# Substitutions in an antibody Fv against bacterial thioredoxin

The target is bacterial thioredoxin, a small protein that reduces disulfide bonds.

Target sequence: MASQDVLILDAKTFDLEITKKGGGPLLVDFWAEWCGPCRIMGPIVDKVAARFKGTARVGKVDVDENQALAARYAVVSIPTLLLFKDGQVVEHLVGTTTEENLVRLIEQHNS

Starting Fv: VH: EVQLVESGGGLVQPGGSLRLSCAASGFTFGDPDMHWVRQAPGKGLEWVASIYLLVDSTYYADSVKGRFTISADTSKNTAYLQMNSLRAEDTAVYYCARSEIIGDIIFVTPFYWGQGTLVTVSS VL: DIQMTQSPSSLSASVGDRVTITCRASQSVFIYLAWYQQKPGKAPKLLIYSADTLQSGVPSRFSGSRSGTDFTLTISSLQPEDFATYYCQQSLKFSWTFGQGTKVEIK

This is the structural model for those sequences.
């Protein structure tokens, strides 16, 4: 079951989140239903969202529903995780990664 | 050392049932993915079923959906394939397989394979 | 499902030859492609994952490459132990698909 702590983003809500002041870092998971590695990433992203509730944000973008948004950030493989700080990409991860790695990267930018 | 050992194969009549086991050892057991891949005599490899305990999900090839059930007992480090309503075309060597984590990357492709167990479905 | 079309289905070669096997995916699988070696009566053995990354313990004469949806396994100088059947496999979707296999035989 998807976590309540994860934002479901489309082009409109994504733009609102990356321009939000004082929200902390934003981790965005670009994914699709048919993508096996993406489905492994889901529970990991849920754990990260719960861990950083109140200090960082986590969202998901379905690339089948948001092709233009994926193209804007040159997402050419999935899963792709982008970490945003102050509207700028500060981390770019391709493939499935661990909770520990994501926690470390968020903490590096959560100041 | 990672080891996967299949058992439970044998001769069975069409319409019969078998339960295959895959015992895993040699790694720290988190909630690993486990997979079954089969190979009919003289033929190529065909994916059958997968269980992903991390996401509490199972997936099946269309050819076996509704007849086969994959499951796992993490306390025994063992995966199972319950095969019901067996058909002649299910005759194959059945391999179990498992993926790997390398560095910070989780790979969901078979890195480790068992030796296989033969299932023969014949009158 | 993603079809994996492997060619050739078989080839004959001599020790020392350069061998090239190709695999075409029916749609993009990004880098989620692996190559396996299988000898008669044995389980498949992983050679290459992520399209071009050599598995630990696999000799450097094996290499993989990608161009779009076309993938290539190359053996730079064939050795006696390399006579086997080779399979490509996509892991982008949960419904894994394998190529039909390429049997490499002694000439």
């Amino acid at each position: 079951m998807a976590s309540q702590d994860v934002l479901i983003l489309d082009a409109k809500t994504f733009d609102l989140e990356i321009t939000k002041k004082g929200g902390g870092p934003l981790l965005v998971d670009f994914w699709a239903e048919w993508c096996g590695p993406c489905r492994i990433m889901g529970p990991i992203v849920d754990k990260v969202a719960a861990r950083f509730k109140g200090t960082a944000r986590v969202g998901k973008v379905d690339v089948d529903e948001n092709q233009a948004l994926a193209a804007r950030y040159a997402v050419v493989s999935i899963p792709t995780l982008l970490l945003f700080k102050d509207g700028q990409v500060v981390e770019h991860l391709v493939g499935t990664t661990t909770e520990e790695n994501l926690v470390r990267l968020i903490e590096q930018h959560n100041s | 050392e990672v080891q996967l050992v299949e058992s439970g194969g044998g001769l069975v009549q069409p319409g019969g049932s078998l339960r295959l086991s895959c015992a895993a050892s040699g790694f720290t057991f988190g909630d690993p993915d486990m997979h079954w891949v089969r190979q009919a005599p003289g033929k190529g490899l065909e994916w059958v079923a997968s269980i992903y305990l991390l996401v509490d999900s199972t997936y099946y090839a269309d050819s076996v959906k509704g007849r086969f059930t994959i499951s796992a007992d993490t306390s025994k480090n063992t995966a199972y394939l319950q095969m019901n309503s067996l058909r002649a075309e299910d005759t194959a060597v059945y391999y179990c397989a498992r993926s790997e984590i390398i560095g910070d990357i989780i790979f969901v492709t078979p890195f480790y394979w068992g030796q296989g167990t033969l299932v023969t479905v014949s009158s | 499902d993603i079809q994996m079309t492997q060619s050739p289905s078989s080839l004959s070669a001599s020790v020392g030859d350069r061998v090239t096997i190709t695999c075409r995916a029916s749609q993009s699988v990004f880098i989620y492609l692996a190559w396996y070696q299988q000898k008669p009566g044995k389980a498949p053995k992983l050679l290459i994952y992520s399209a071009d990354t050599l598995q630990s313990g696999v000799p450097s004469r094996f290499s993989g490459s990608r161009s779009g949806t076309d993938f290539t396994l190359t053996i730079s100088s064939l050795q006696p132990e390399d006579f086997a059947t080779y399979y490509c496999q996509q892991s982008l979707k949960f419904s894994w698909t394998f190529g039909q296999g390429t049997k490499v035989e002694i000439k």

The site combines a helical face (Gly36, Pro37, Arg39, Ile40, Pro43, Ile44, Lys47) with loops around Trp34, Ile78 and Thr97, and extends to Asn101 and Arg104. Binder residues are marked heavy or light, and unmarked residues are the target's. Numbering is sequential along each chain.

All structures and binding effects here are computed predictions rather than measurements. Each variant is built on, and compared with, the best design so far, called the incumbent.

## Tryptophan in place of light Leu92

Light Leu92 rests against Trp34 and makes a backbone hydrogen bond with Gly36. Given tryptophan here, the variant is expected to fall short of the incumbent in binding. No reliable bound structure emerges; the indole may be too bulky.

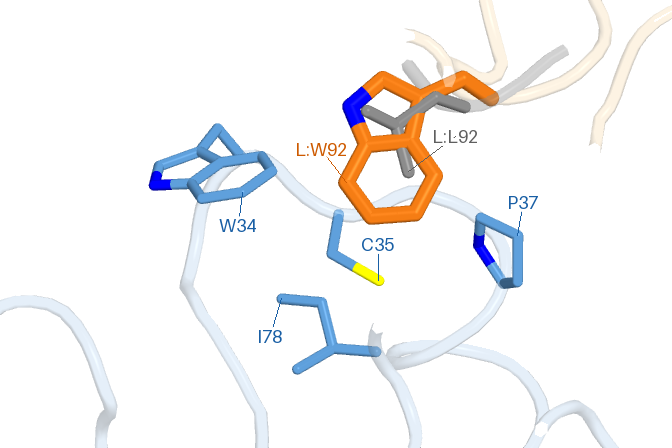
Tryptophan (orange) in place of light Leu92 (gray), with target residues Trp34, Cys35, Pro37 and Ile78 in blue. Throughout, dashed lines are the polar contacts of just the one model drawn; the text goes by what most predictions agree on, which may be fewer bonds.

## Tryptophan in place of heavy Val55

Heavy Val55, in CDR-H2, lies against Ile40 and Pro43. The tryptophan variant shows reduced predicted binding. Its placement is uncertain, but a large ring plausibly crowds the helix where compact valine fits.

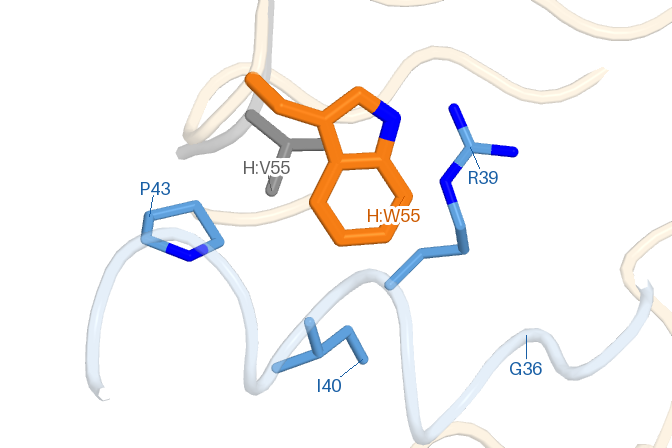
Tryptophan in place of heavy Val55, with Arg39, Ile40 and Pro43.

## Threonine in place of heavy Ile106

Heavy Ile106, in CDR-H3, runs along Thr96, Thr97 and Thr98, pairing backbones with Thr96. The threonine variant shows poorer computed binding. Its contacts cannot be assigned. Threonine keeps isoleucine's branching, so the loss of nonpolar surface may be what matters.

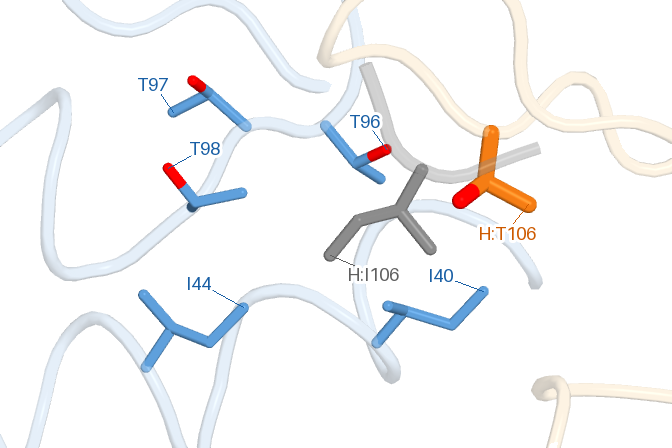
Threonine in place of heavy Ile106, with Ile40, Ile44 and Thr96 to Thr98.

## Phenylalanine in place of heavy Tyr52

Heavy Tyr52, in CDR-H2, contacts Ile40. With phenylalanine, binding is expected to increase greatly, and this variant becomes the incumbent.

The ring still meets Ile40, while heavy Tyr59 takes over contact with Arg39 from light Phe94. Only a hydroxyl is removed. Burying a hydroxyl without a partner costs energy, so a plain ring probably suits this nonpolar patch better.

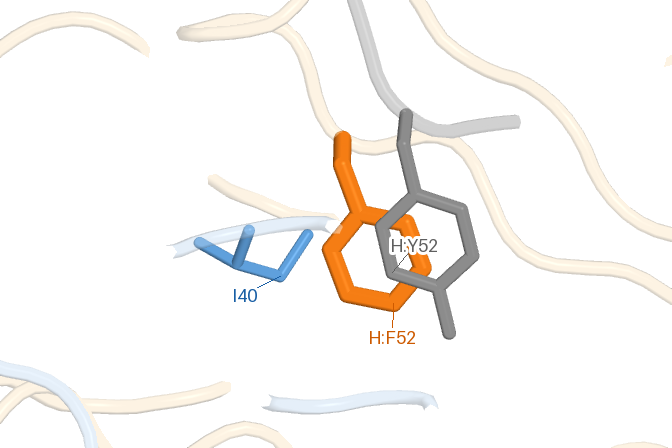
Phenylalanine in place of heavy Tyr52, with Ile40.

## Threonine in place of light Leu92, methionine in place of light Phe94

Both original CDR-L3 residues meet Gly36, and the leucine also contacts Trp34. The model suggests that the pair leaves affinity far lower than before. No dependable structure results. Cover over Trp34 and Gly36 may be lost, but the two effects cannot be separated.

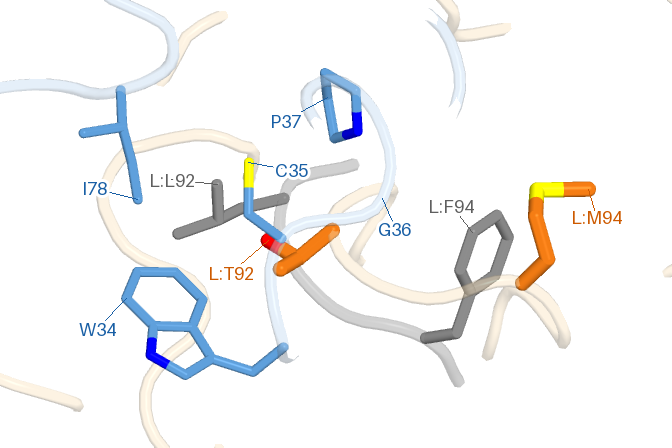
Threonine and methionine in place of light Leu92 and Phe94, with the target's Trp34 to Pro37.

## Phenylalanine in place of light Leu92

The incumbent's leucine still touches Trp34 and bonds to Gly36. Given phenylalanine, the variant is expected to bind less well.

The variant keeps both interactions and adds Cys35 and Ile78, so the contacts do not explain the decline. Together with the tryptophan result, this suggests that leucine fits better than a rigid aromatic ring.

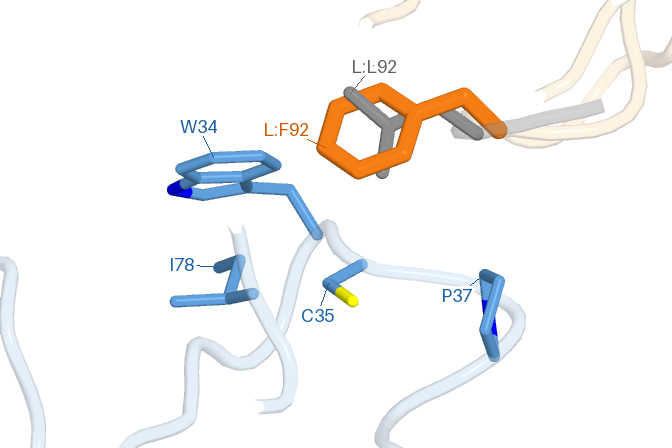
Phenylalanine in place of light Leu92, with Trp34, Cys35 and Ile78.

## Alanine in place of heavy Leu54, glutamate in place of light Lys93

Heavy Leu54 contacts Ile44, and light Lys93 contacts Trp34. The variant shows essentially unchanged predicted binding, so the incumbent stays.

Glutamate still touches Trp34. Alanine's backbone bonds to Lys47, and heavy Val55 shifts from Ile40 to Ile44. Both positions may be tolerant, or opposing effects may cancel.

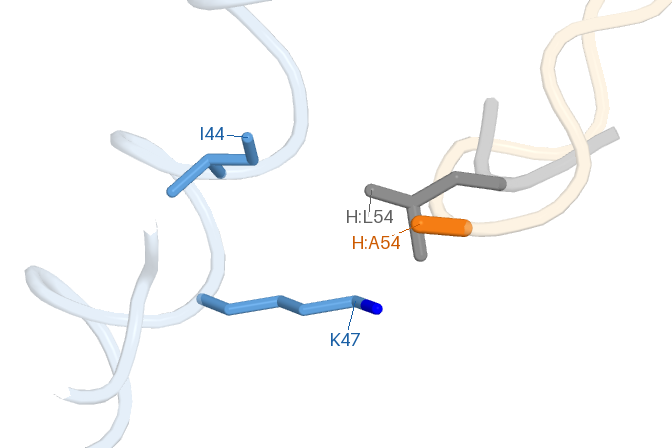
Alanine in place of heavy Leu54, with Ile44 and Lys47.

## Tyrosine in place of heavy Phe52, alanine in place of heavy Val108

Heavy Phe52 sits against Ile40, while heavy Val108, in CDR-H3, grazes Pro37 and Ile40. This variant shows much poorer modelled binding and cannot be placed reliably. Restoring the hydroxyl undoes an earlier large gain and could suffice as an explanation; alanine's share is unknown.

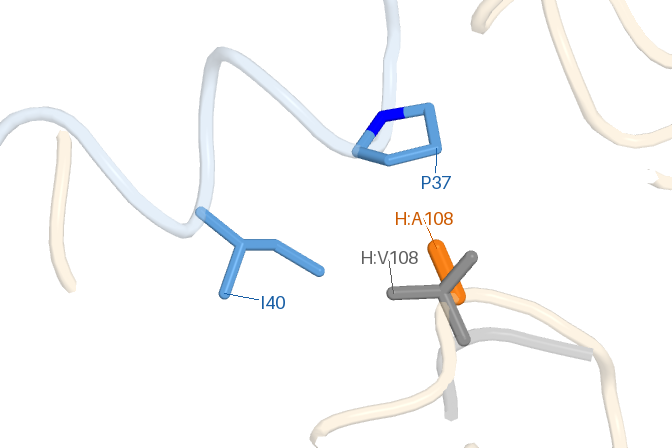
Alanine in place of heavy Val108, with Pro37 and Ile40.

## Glycine in place of heavy Asp33, methionine in place of heavy Leu54

Heavy Asp33, in CDR-H1, has no persistent target contact, while heavy Leu54 touches Ile44. With both substitutions, binding is expected to increase, and both are carried forward.

Glycine makes no lasting contact either, and methionine only brushes Lys47. However, heavy Val55 gains Ile44 and heavy Tyr59 gains Ile40. CDR-H2 may settle more closely against the helix, though neither substitution can be credited alone.

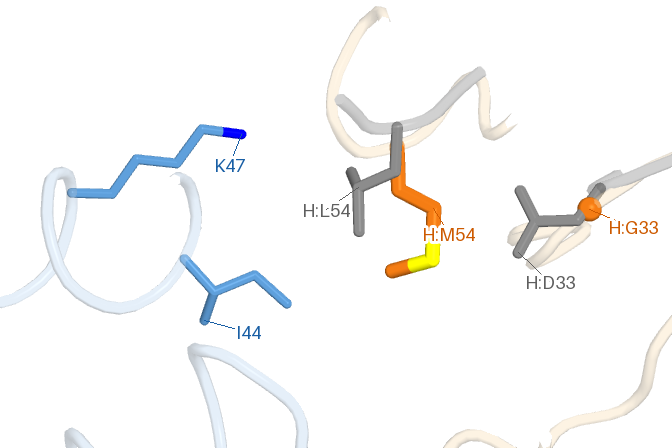
Glycine and methionine in place of heavy Asp33 and Leu54, with the target's Ile44 and Lys47.

## Serine in place of heavy Phe52, tyrosine in place of heavy Ile106

The phenylalanine covers Ile40, and the isoleucine follows Thr96 to Thr98. The model suggests that these substitutions leave affinity much lower. The bound arrangement is unresolved. Serine may uncover Ile40, tyrosine may crowd the threonine loop, or both.

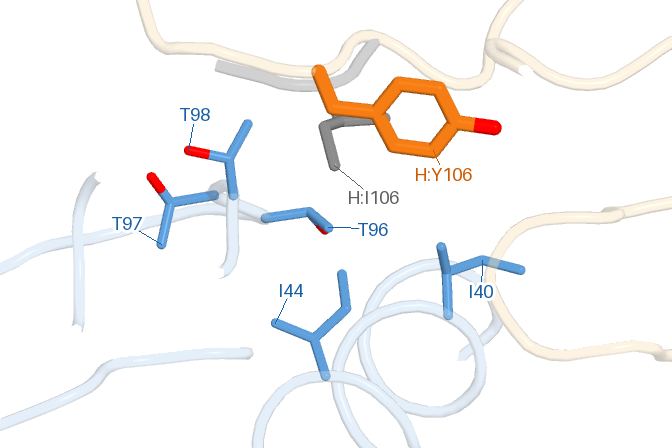
Tyrosine in place of heavy Ile106, overlaid on the earlier design's pose, with Ile40, Ile44 and Thr96 to Thr98.

## Leucine in place of both heavy Phe52 and heavy Val108

The phenylalanine presses on Ile40, while the valine just reaches Pro37 and Ile40. Given leucine at both positions, the variant is expected to fall far short of the incumbent. No trustworthy structure is available. Losing the flat ring may be costly, but this pair alone cannot establish that.

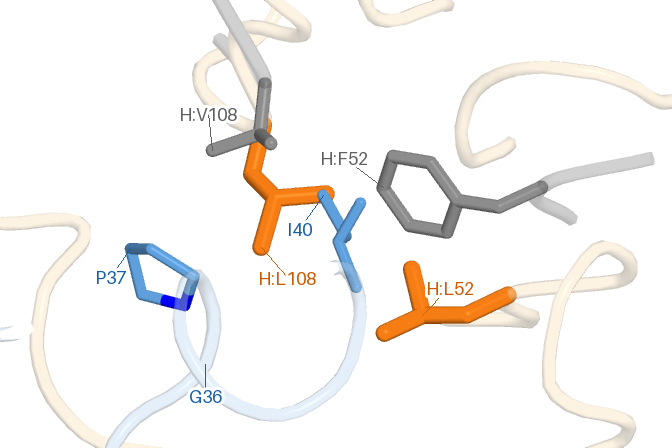
Leucines in place of heavy Phe52 and Val108, with the target's Gly36, Pro37 and Ile40.

## Serine in place of light Phe94

Light Phe94 lies over Gly36. The serine variant shows reduced predicted binding. Serine forms a hydrogen bond to Arg39, but this apparently does not repay the lost packing. Glycine leaves its backbone exposed, offering a surface that a flat ring can cover well.

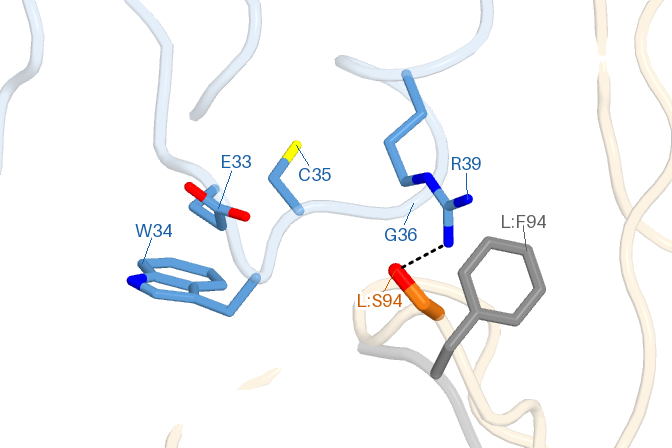
Serine in place of light Phe94, with Trp34, Gly36 and Arg39.

## Leucine in place of light Tyr32, asparagine in place of light Ser91

Light Tyr32, in CDR-L1, rests on Pro37 and hydrogen-bonds to the backbone of Ile78; light Ser91 skims Pro37. The variant shows far poorer computed binding, with no well-defined complex. Leucine has neither ring nor hydroxyl, a plausible cause, although asparagine may contribute.

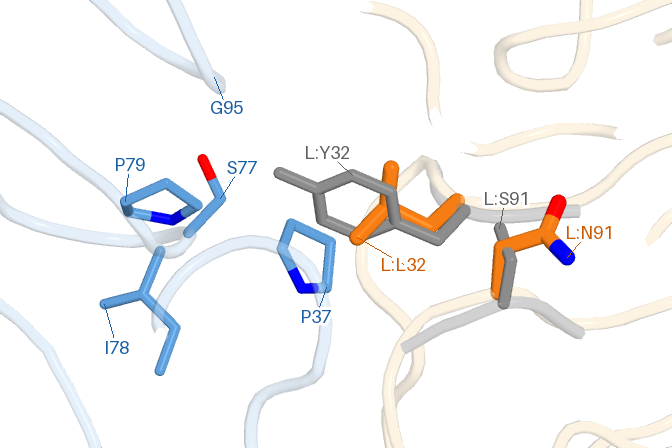
Leucine and asparagine in place of light Tyr32 and Ser91, with the target's Pro37 and Ser77 to Pro79.

## Leucine in place of heavy Asp104, phenylalanine in place of light Ser91

Heavy Asp104 forms a salt bridge with Arg104, touches Asn101 and makes a backbone hydrogen bond to Thr97. Light Ser91 has only marginal contact with Pro37. With both replaced, binding is expected to decrease sharply.

Leucine keeps the Thr97 and Asn101 interactions but loses the salt bridge, and phenylalanine still only skims Pro37. The missing charge pair is a likely cause, though the added bulk could also matter.

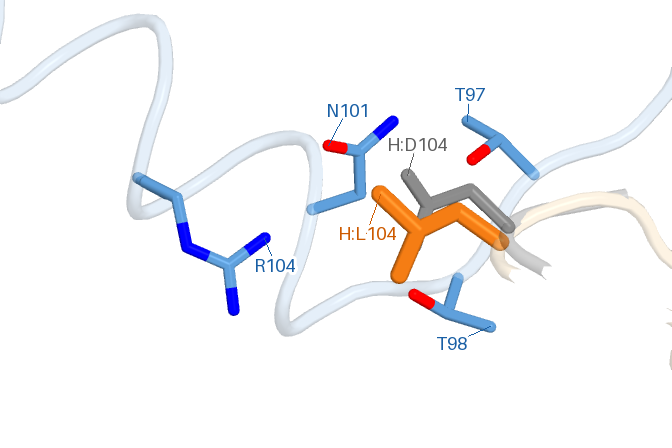
Leucine in place of heavy Asp104, with Thr97, Asn101 and Arg104.

## Leucine in place of heavy Val108

Heavy Val108 scarcely reaches Pro37 and Ile40. The model suggests that leucine leaves affinity higher than before, making this variant the incumbent.

The longer side chain packs against both residues, probably filling a gap. Because it helps alone, the earlier double-leucine decline most likely comes from replacing heavy Phe52.

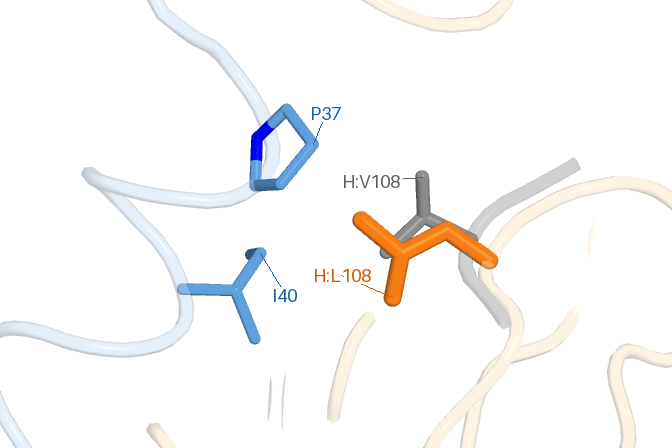
Leucine in place of heavy Val108, with Pro37 and Ile40.

## The resulting design

The overall best has phenylalanine in place of heavy Tyr52, glycine in place of heavy Asp33, methionine in place of heavy Leu54 and leucine in place of heavy Val108. It is predicted to bind far better than the starting Fv, with a confidently modelled interface.

Final Fv: VH: EVQLVESGGGLVQPGGSLRLSCAASGFTFGDPGMHWVRQAPGKGLEWVASIFLMVDSTYYADSVKGRFTISADTSKNTAYLQMNSLRAEDTAVYYCARSEIIGDIIFLTPFYWGQGTLVTVSS VL: DIQMTQSPSSLSASVGDRVTITCRASQSVFIYLAWYQQKPGKAPKLLIYSADTLQSGVPSRFSGSRSGTDFTLTISSLQPEDFATYYCQQSLKFSWTFGQGTKVEIK

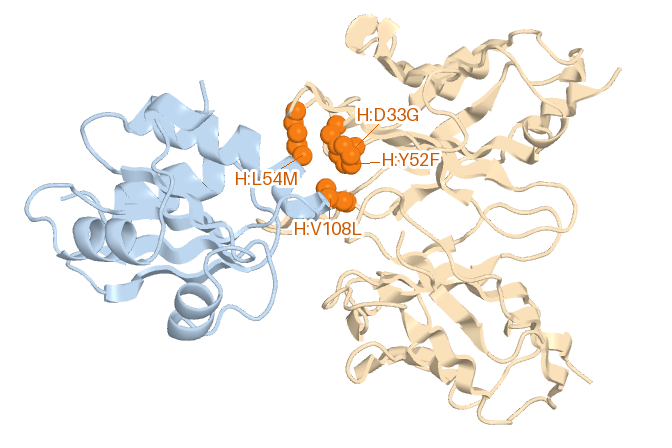
The final complex, with the target pale blue, the binder pale orange and side chains that differ from the start as orange spheres.

## What thioredoxin wants from a binder

The predictions favor well-fitted nonpolar side chains over Pro37, Ile40, Pro43 and Ile44: phenylalanine at heavy 52, valine at heavy 55 and leucine at heavy 108, supported by heavy Tyr59. Heavy 54 appears more tolerant, with methionine favored alongside heavy Gly33.

Along Thr96 to Arg104, they favor keeping hydrophobic heavy Ile106 and acidic heavy Asp104. Around Trp34 to Pro37, they favor aliphatic light Leu92 and aromatic light Phe94 and light Tyr32. The evidence for heavy Asp104 and light Tyr32 comes only from paired substitutions.

The predictions disfavor aromatic rings at light 92, tryptophan at heavy 55, a hydroxyl at heavy 52, and small polar replacements at heavy 106 or light 94.